A binder for this site has to satisfy two kinds of chemistry at once. Greasy side chains, including two phenylalanines, lie beside exposed backbone and charged groups, so a surface that is all oil or all charge leaves something unmatched. The target is an SseB family protein from a Gammaproteobacteria bacterium, possibly one domain of it, and the binder is a nanobody. Every structure here is a computed model, and every verdict on binding is a prediction drawn from it, not a laboratory measurement.

Target sequence: MSTENSIDLNELLNQAHQGELEVDAFMSQFLQTQIFMPVTDPKDSDDSAPIGFQKSDKAVPLTLDTGEGFQVMILFSDPQQSKAFLQGFPEYTGGFIAEVPWMLERLGEGMGFSLNPNNENGIDFDPETVRQLLTLHQKQSQQS
Starting nanobody: EVQLVESGGGLVQAGGSLRLSCVASGISIEDDQMAWYRQPPGNERDWVATIVGGLTKYADSVKGRFTVSRDNAKNTLYLQMNSLEPEDTATYYCWDVTNDIWGQGTLVTVSS

Co-folded model of the target and the binder:
Amino acid sequence: MSTENSIDLNELLNQAHQGELEVDAFMSQFLQTQIFMPVTDPKDSDDSAPIGFQKSDKAVPLTLDTGEGFQVMILFSDPQQSKAFLQGFPEYTGGFIAEVPWMLERLGEGMGFSLNPNNENGIDFDPETVRQLLTLHQKQSQQS
Amino acid sequence: EVQLVESGGGLVQAGGSLRLSCVASGISIEDDQMAWYRQPPGNERDWVATIVGGLTKYADSVKGRFTVSRDNAKNTLYLQMNSLEPEDTATYYCWDVTNDIWGQGTLVTVSS
């Protein structure tokens, strides 16, 4: 009973792909989950910033182009889901777990994201869907 | 048996264009992460571009000039190279990252 509000993102994704969960219910629950965000250090072409102190604040998320005029940030439901994908991006050797609303606030304007890309349980979010998630998050915060 | 065979390399003048092909046999590349690398003479292999699903990423040195794409009906990966510069001279390799299979390479020479 103590973990009743704990949401397993892998199970949530499975339910969505099996048609067991309506889109609005998925989005509401997704906002309460965490994701793994792969990052790399910024290019070291500028001597102006101390490397060790500010590297984590300047960590660069993995982004890919969609061919539709926007980029997507690459995210995973957990670090294990990322292993095969990141083999082709050797600069992205690490990352961290983040709350979904925190991740949404860090997306660049006009960006989407791709959760578990190239996996059977993956879901893509275009910029319009990101805006819908942010709106829903604001409503949930006001209702508490 | 899975093979990747590159073709389309050759000699081209600076400012010209080439399209490289990488034909896969023995497996479908439709869902695979695929990449292009190049090895300039006397240097190590450098990453050029990656495609996974419909998503792409390019090295800064080729962004805006090179386009990676695939044709699933032909099981083929392409690299369209425009506005070629002498610094693009290299052997270009196709890599199926998902299955860890490399092609044999195709030579591109850009003359000034």

Residues are numbered sequentially along each chain as shown. In the starting model, nanobody Thr56 pairs backbone to backbone with target Asp65, and nanobody Asp60 forms a salt bridge with target Lys43. Each design below changes the running best, and its replacements are kept only if it is predicted to bind better.

What happens if the nanobody's first loop gains a positive charge through Q33R? The side chain of Gln33 hydrogen-bonds to the backbone of target Phe85.

Result: the replacement is predicted to be strongly deleterious. The model finds no reliable placement for Arg33. A likely reason is that the added charge suits this spot beside Phe85 poorly.

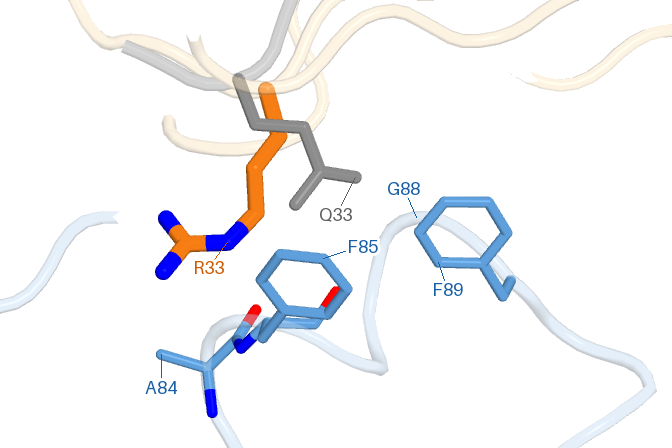
Q33R, with the old side chain in gray, the new one in orange and target residues Ala84, Phe85, Gly88 and Phe89 in blue. These views use one predicted model apiece and draw its polar contacts as dashes; the description keeps to bonds found in a majority of the models.

Can two isoleucines serve in the second loop, as L55I/K57I? Leu55 packs against target Leu64, Thr66 and Val72. Lys57 lies along Leu62, Leu64 and Phe89, and its side chain hydrogen-bonds to the backbone of Thr63.

Result: the modelled interaction gets much weaker, and neither isoleucine is placed with confidence. Isoleucine cannot make the lysine's hydrogen bond, which may contribute, but the two changes are not separated.

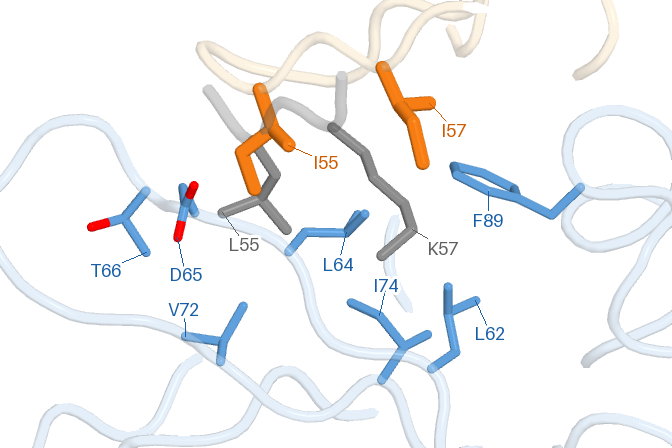
L55I and K57I near target residues Leu62, Leu64, Asp65, Thr66, Val72, Ile74 and Phe89.

How does the site respond to D32T/T50L? Asp32 only grazes target Asn118, while Thr50 rests on Phe89.

Result: this is a far poorer predicted binder. Neither new side chain settles into a trustworthy position, so the contacts cannot explain the loss. Leucine is bulkier than threonine and may crowd the site, though the change at 32 could also matter.

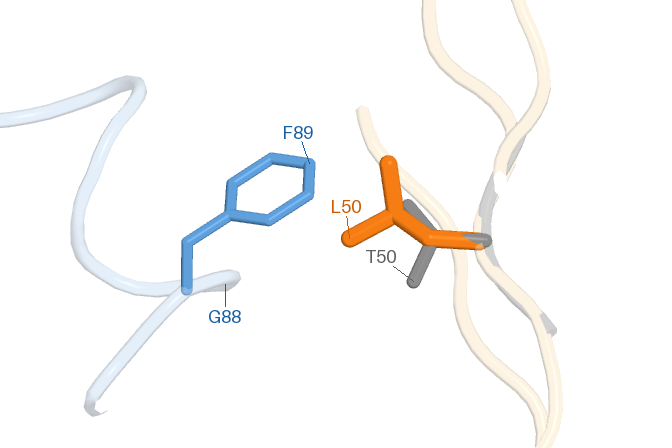
T50L near target residues Gly88 and Phe89.

Would an aromatic ring do the lysine's job, in D32L/K57F? Asp32 has its slight contact with Asn118. Lys57 combines packing on Leu62, Leu64 and Phe89 with its bond to the Thr63 backbone.

Result: the pair is predicted to diminish binding severely, again without a dependable position for either residue. Phenylalanine is greasy enough for the leucines but cannot hydrogen-bond through its side chain, a plausible part of the problem.

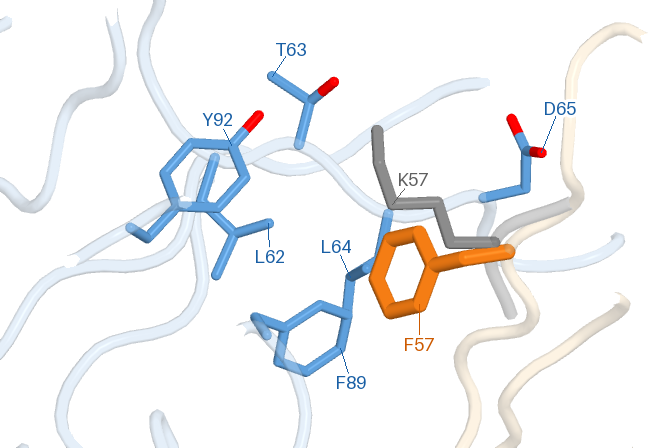
K57F, laid onto the earlier design's pose, near target residues Leu62, Thr63, Leu64, Asp65, Phe89 and Tyr92.

What do S28T/V97A do? Ser28 has no steady contact with the target; Val97, in the third loop, packs on target Gln87 and Gly88.

Result: the design is predicted to be deleterious, though less drastically than those before it. Thr28 still touches nothing steadily, and Ala97 keeps only a faint contact with Gly88. The smaller alanine probably gives up useful packing, although the two replacements were made together.

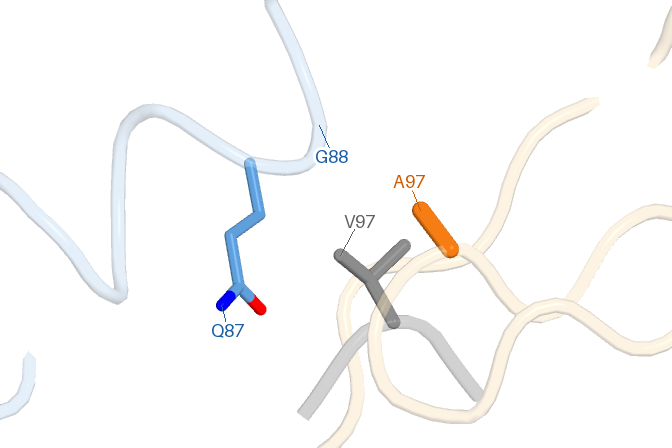
V97A near target residues Gln87 and Gly88.

Does the shape of the greasy side chain at 55 matter? L55M tests this alone, starting from a leucine that packs on target Leu64, Thr66 and Val72.

Result: L55M is predicted to be strongly beneficial and joins the running best. Met55 packs on Leu64 and Ile74 instead. Its longer, more flexible side chain may suit this patch better, though the contacts alone don't show why the gain is so large.

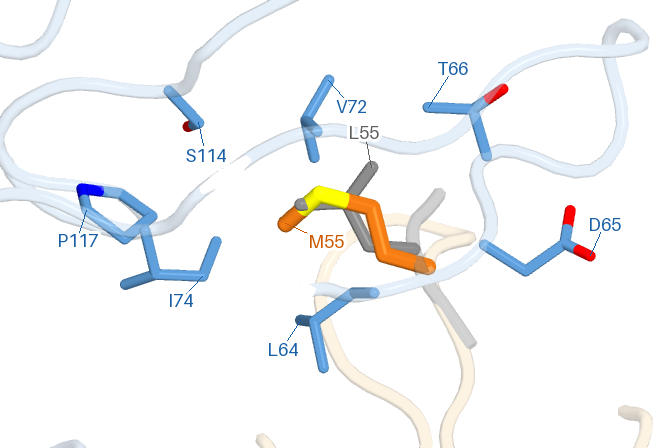
L55M near target residues Leu64, Asp65, Thr66, Val72, Ile74, Ser114 and Pro117.

What if leucine returns at 55 while the third loop gains a negative charge, as M55L/T98D? Met55 touches Leu64 and Ile74; Thr98 has no steady partner.

Result: it is a poorer predicted binder. Leu55 goes back to Leu64, Thr66 and Val72, and Asp98 merely brushes Asn118. Losing methionine's longer reach is a likely cause, but the share due to Asp98 is unknown.

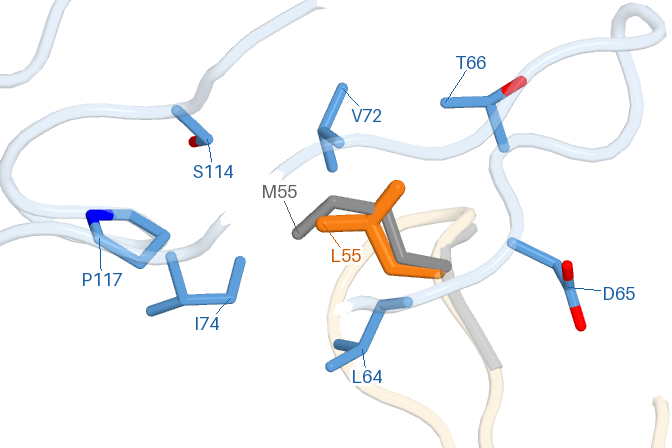
M55L near target residues Leu64, Asp65, Thr66, Val72, Ile74, Ser114 and Pro117.

Can polar amides work in the second loop, as V52Q/T56N? Val52 packs on target Phe85 and Asn118, and Thr56 contributes its backbone pairing with Asp65.

Result: the modelled interaction gets much weaker. Yet Gln52 still packs on Phe85 and gains a hydrogen bond to Asn118, and Asn56 keeps the backbone pairing. The listed contacts don't account for the drop; one possibility is that a polar group is costly beside Phe85.

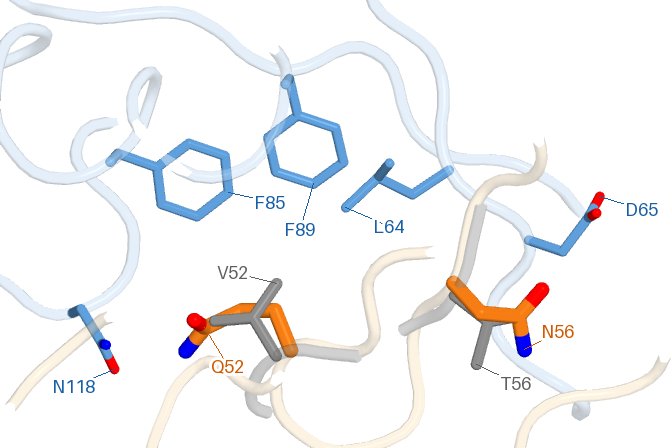
V52Q and T56N near target residues Leu64, Asp65, Phe85, Phe89 and Asn118.

Is any positive charge good enough at 57? K57R keeps the charge but changes the group that carries it. Lys57 now packs on Leu62, Leu64, Phe89 and Tyr92 and bonds to the Thr63 backbone.

Result: K57R is predicted to be strongly deleterious. Arg57 retains most of the packing and the Thr63 bond, and adds a hydrogen bond to Tyr92. The contacts therefore don't explain the loss, though arginine's bulkier end group may fit less well.

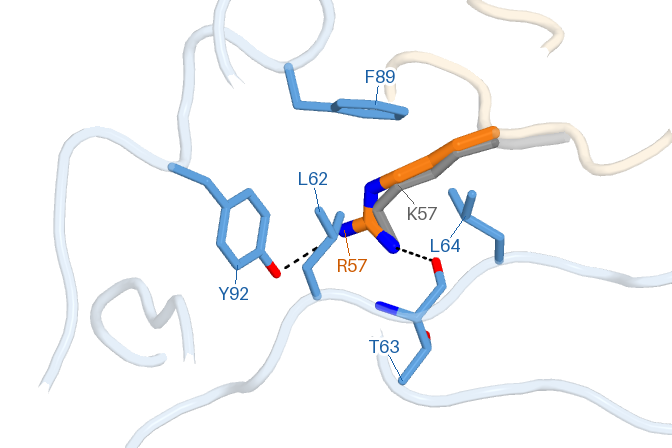
K57R near target residues Leu62, Thr63, Leu64, Phe89 and Tyr92.

How short can the side chain at 55 be? M55V replaces the methionine that packs on Leu64 and Ile74.

Result: binding is predicted to diminish sharply, and Val55 has no confident placement. Valine is shorter and probably cannot fill the space that methionine does.

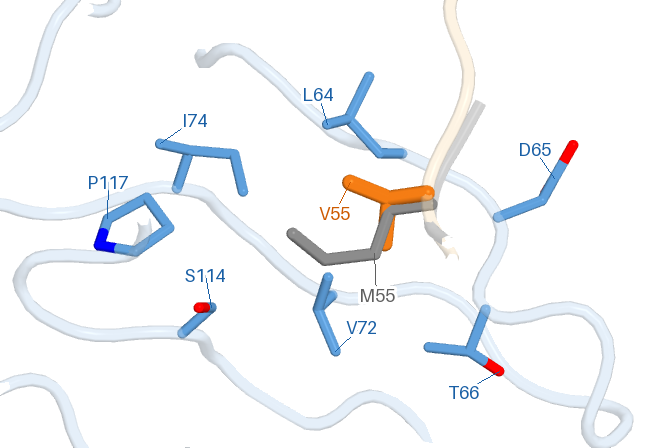
M55V near target residues Leu64, Asp65, Thr66, Val72, Ile74, Ser114 and Pro117.

What does removing a negative charge do when leucine also returns, in D31N/M55L? Asp31 makes only a slight contact with Asn118, and Met55 packs on Leu64 and Ile74.

Result: this is a poorer predicted binder. The backbone of Asn31 hydrogen-bonds to Asn118, and Leu55 touches Leu64, Thr66 and Val72, but nanobody Trp47 loses its packing on target Pro90. The return to leucine probably hurts, while the effect of Asn31 stays unresolved.

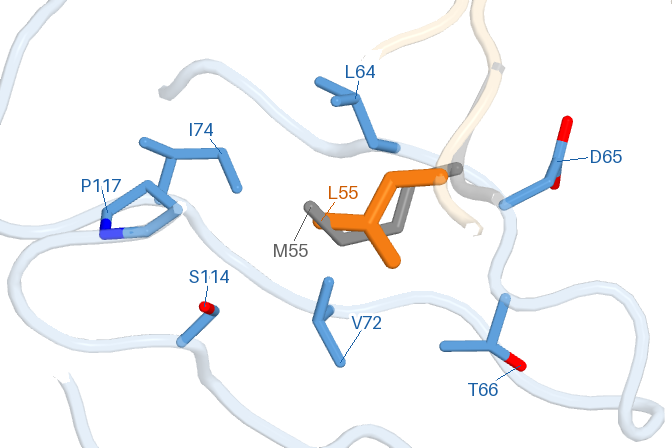
M55L near target residues Leu64, Asp65, Thr66, Val72, Ile74, Ser114 and Pro117.

Could an aromatic ring at 33 work alongside arginine at 57, as Q33H/K57R? Gln33 bonds through its side chain to the backbone of Phe85 and Gly88; Lys57 has the packing and Thr63 bond already described.

Result: the pair is predicted to be strongly deleterious. His33 packs on Phe85 and Phe89, and Arg57 keeps its bond to Thr63. Trp95 gains packing on Gly88 and Thr98 a hydrogen bond to Asn118, but Trp47 leaves Pro90 and Thr50 loses a bond to the Gly88 backbone. Since K57R alone fares as badly, histidine cannot be judged here.

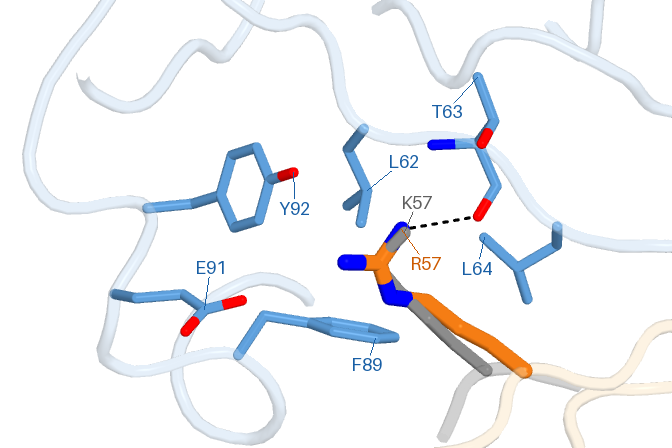
K57R near target residues Leu62, Thr63, Leu64, Phe89, Glu91 and Tyr92.

Is there room for a large ring in the third loop? V97Y replaces the valine that packs on Gln87 and Gly88.

Result: V97Y is a far poorer predicted binder. Tyr97 touches only Gly88, and Gln33 loses its bond to that residue's backbone, although Val52 gains packing on Phe89. Tyrosine is probably too bulky for this spot.

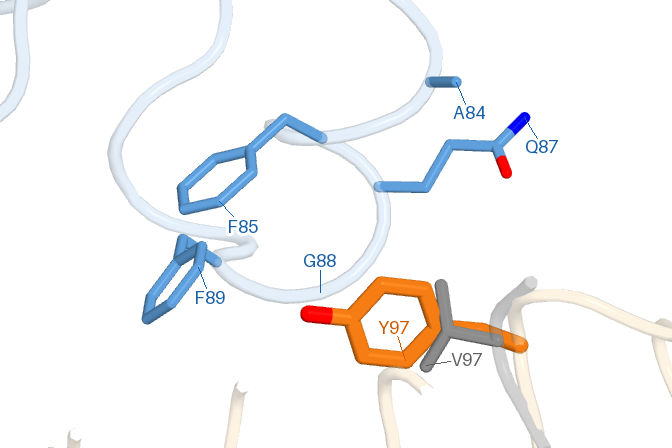
V97Y near target residues Ala84, Phe85, Gln87, Gly88 and Phe89.

What if position 33 turns greasy while 54 gains a positive charge, as Q33M/G54R? Gln33 bonds to the backbone of Phe85 and Gly88; Gly54 only skims Asp65 and Thr66.

Result: the pair is predicted to be beneficial, and both replacements are carried forward. Met33 packs on Phe85 and Phe89, and Arg54 forms a salt bridge with Glu68. Greasy contact and opposite charges plausibly both help, but their shares are not separated.

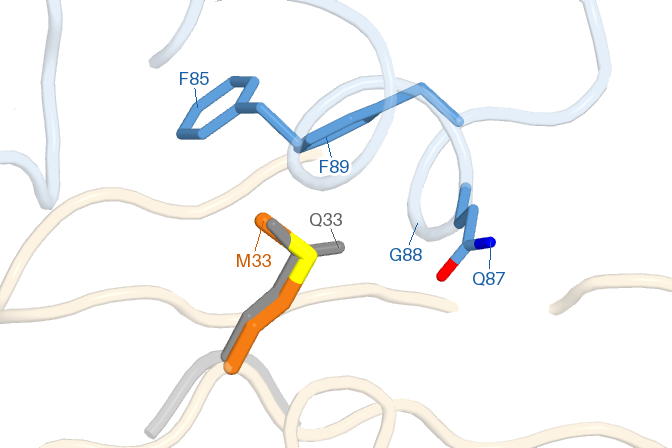
Q33M near target residues Phe85, Gln87, Gly88 and Phe89.

Does the lysine at 57 still matter in this new setting? K57I removes its charge and its bond to the Thr63 backbone, leaving a greasy side chain to face Leu62, Leu64 and Phe89.

Result: the replacement is predicted to be strongly deleterious, with no reliable position for Ile57. Losing the lysine's polar end is the likeliest reason.

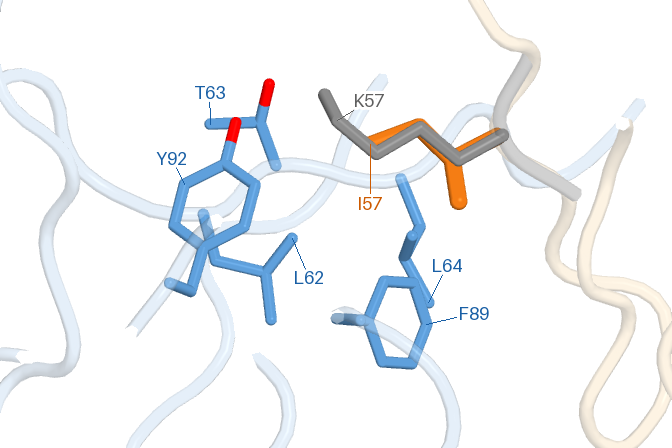
K57I near target residues Leu62, Thr63, Leu64, Phe89 and Tyr92.

Can two compact valines replace both long side chains, as M55V/K57V? Met55 covers Leu64 and Ile74, while Lys57 packs on Leu62, Leu64 and Phe89 and bonds to Thr63.

Result: the modelled interaction gets much weaker, and neither valine is confidently placed. Valine is shorter than either residue it replaces and cannot supply the lysine's hydrogen bond, which probably explains part of the loss.

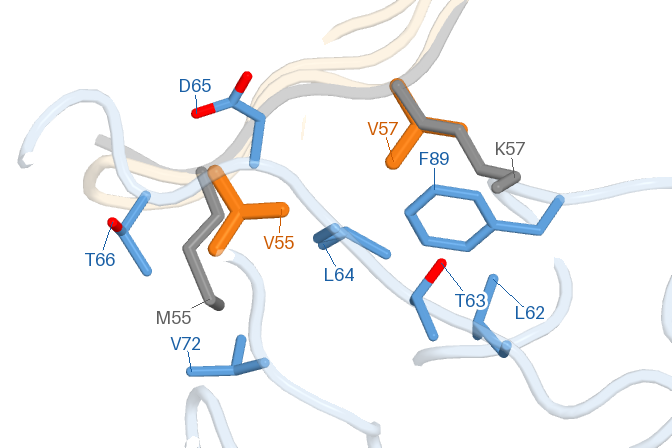
M55V and K57V, laid onto the earlier design's pose, near target residues Leu62, Thr63, Leu64, Asp65, Thr66, Val72 and Phe89.

The overall best is the design carrying Q33M/G54R/L55M, which is predicted to bind far better than the start.

Final nanobody: EVQLVESGGGLVQAGGSLRLSCVASGISIEDDMMAWYRQPPGNERDWVATIVGRMTKYADSVKGRFTVSRDNAKNTLYLQMNSLEPEDTATYYCWDVTNDIWGQGTLVTVSS

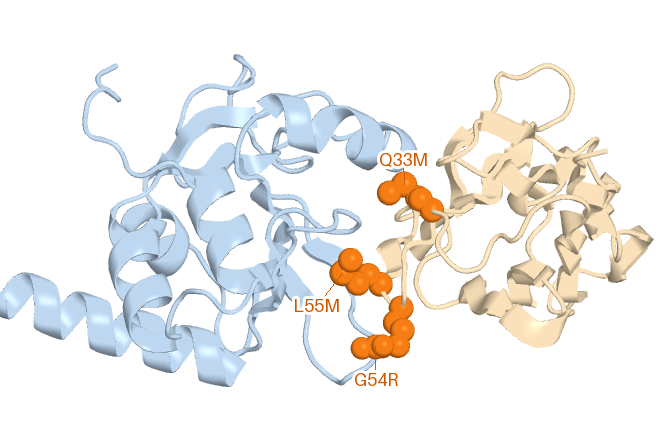
The whole final complex, with the target in pale blue, the binder in pale orange and the side chains that differ from the start as orange spheres.

What this target wants, as far as the predictions show, is a mixed surface centred on the nanobody's second loop. Position 57 favors lysine: greasy replacements lose its polar end, and even arginine fares much worse. Position 55 favors a long, flexible, greasy side chain; methionine beats leucine, and valine does badly. Position 33 rejects arginine and accepts methionine, at least alongside Arg54, whose salt bridge with Glu68 suggests a positive charge is welcome there. Position 97 seems to want a side chain of valine's size, since tyrosine fails alone and alanine fails in a pair. At 50 and 52, the existing threonine and valine are the safer choices, though their replacements were tested only in combination. Asp60 and the backbone pairing of Thr56 persist in the final model and are sensible to keep. The predictions advise against trading Lys57 for plain grease, shortening position 55 or crowding position 97. They also warn that keeping contacts, or even adding a hydrogen bond, does not guarantee a better predicted binder.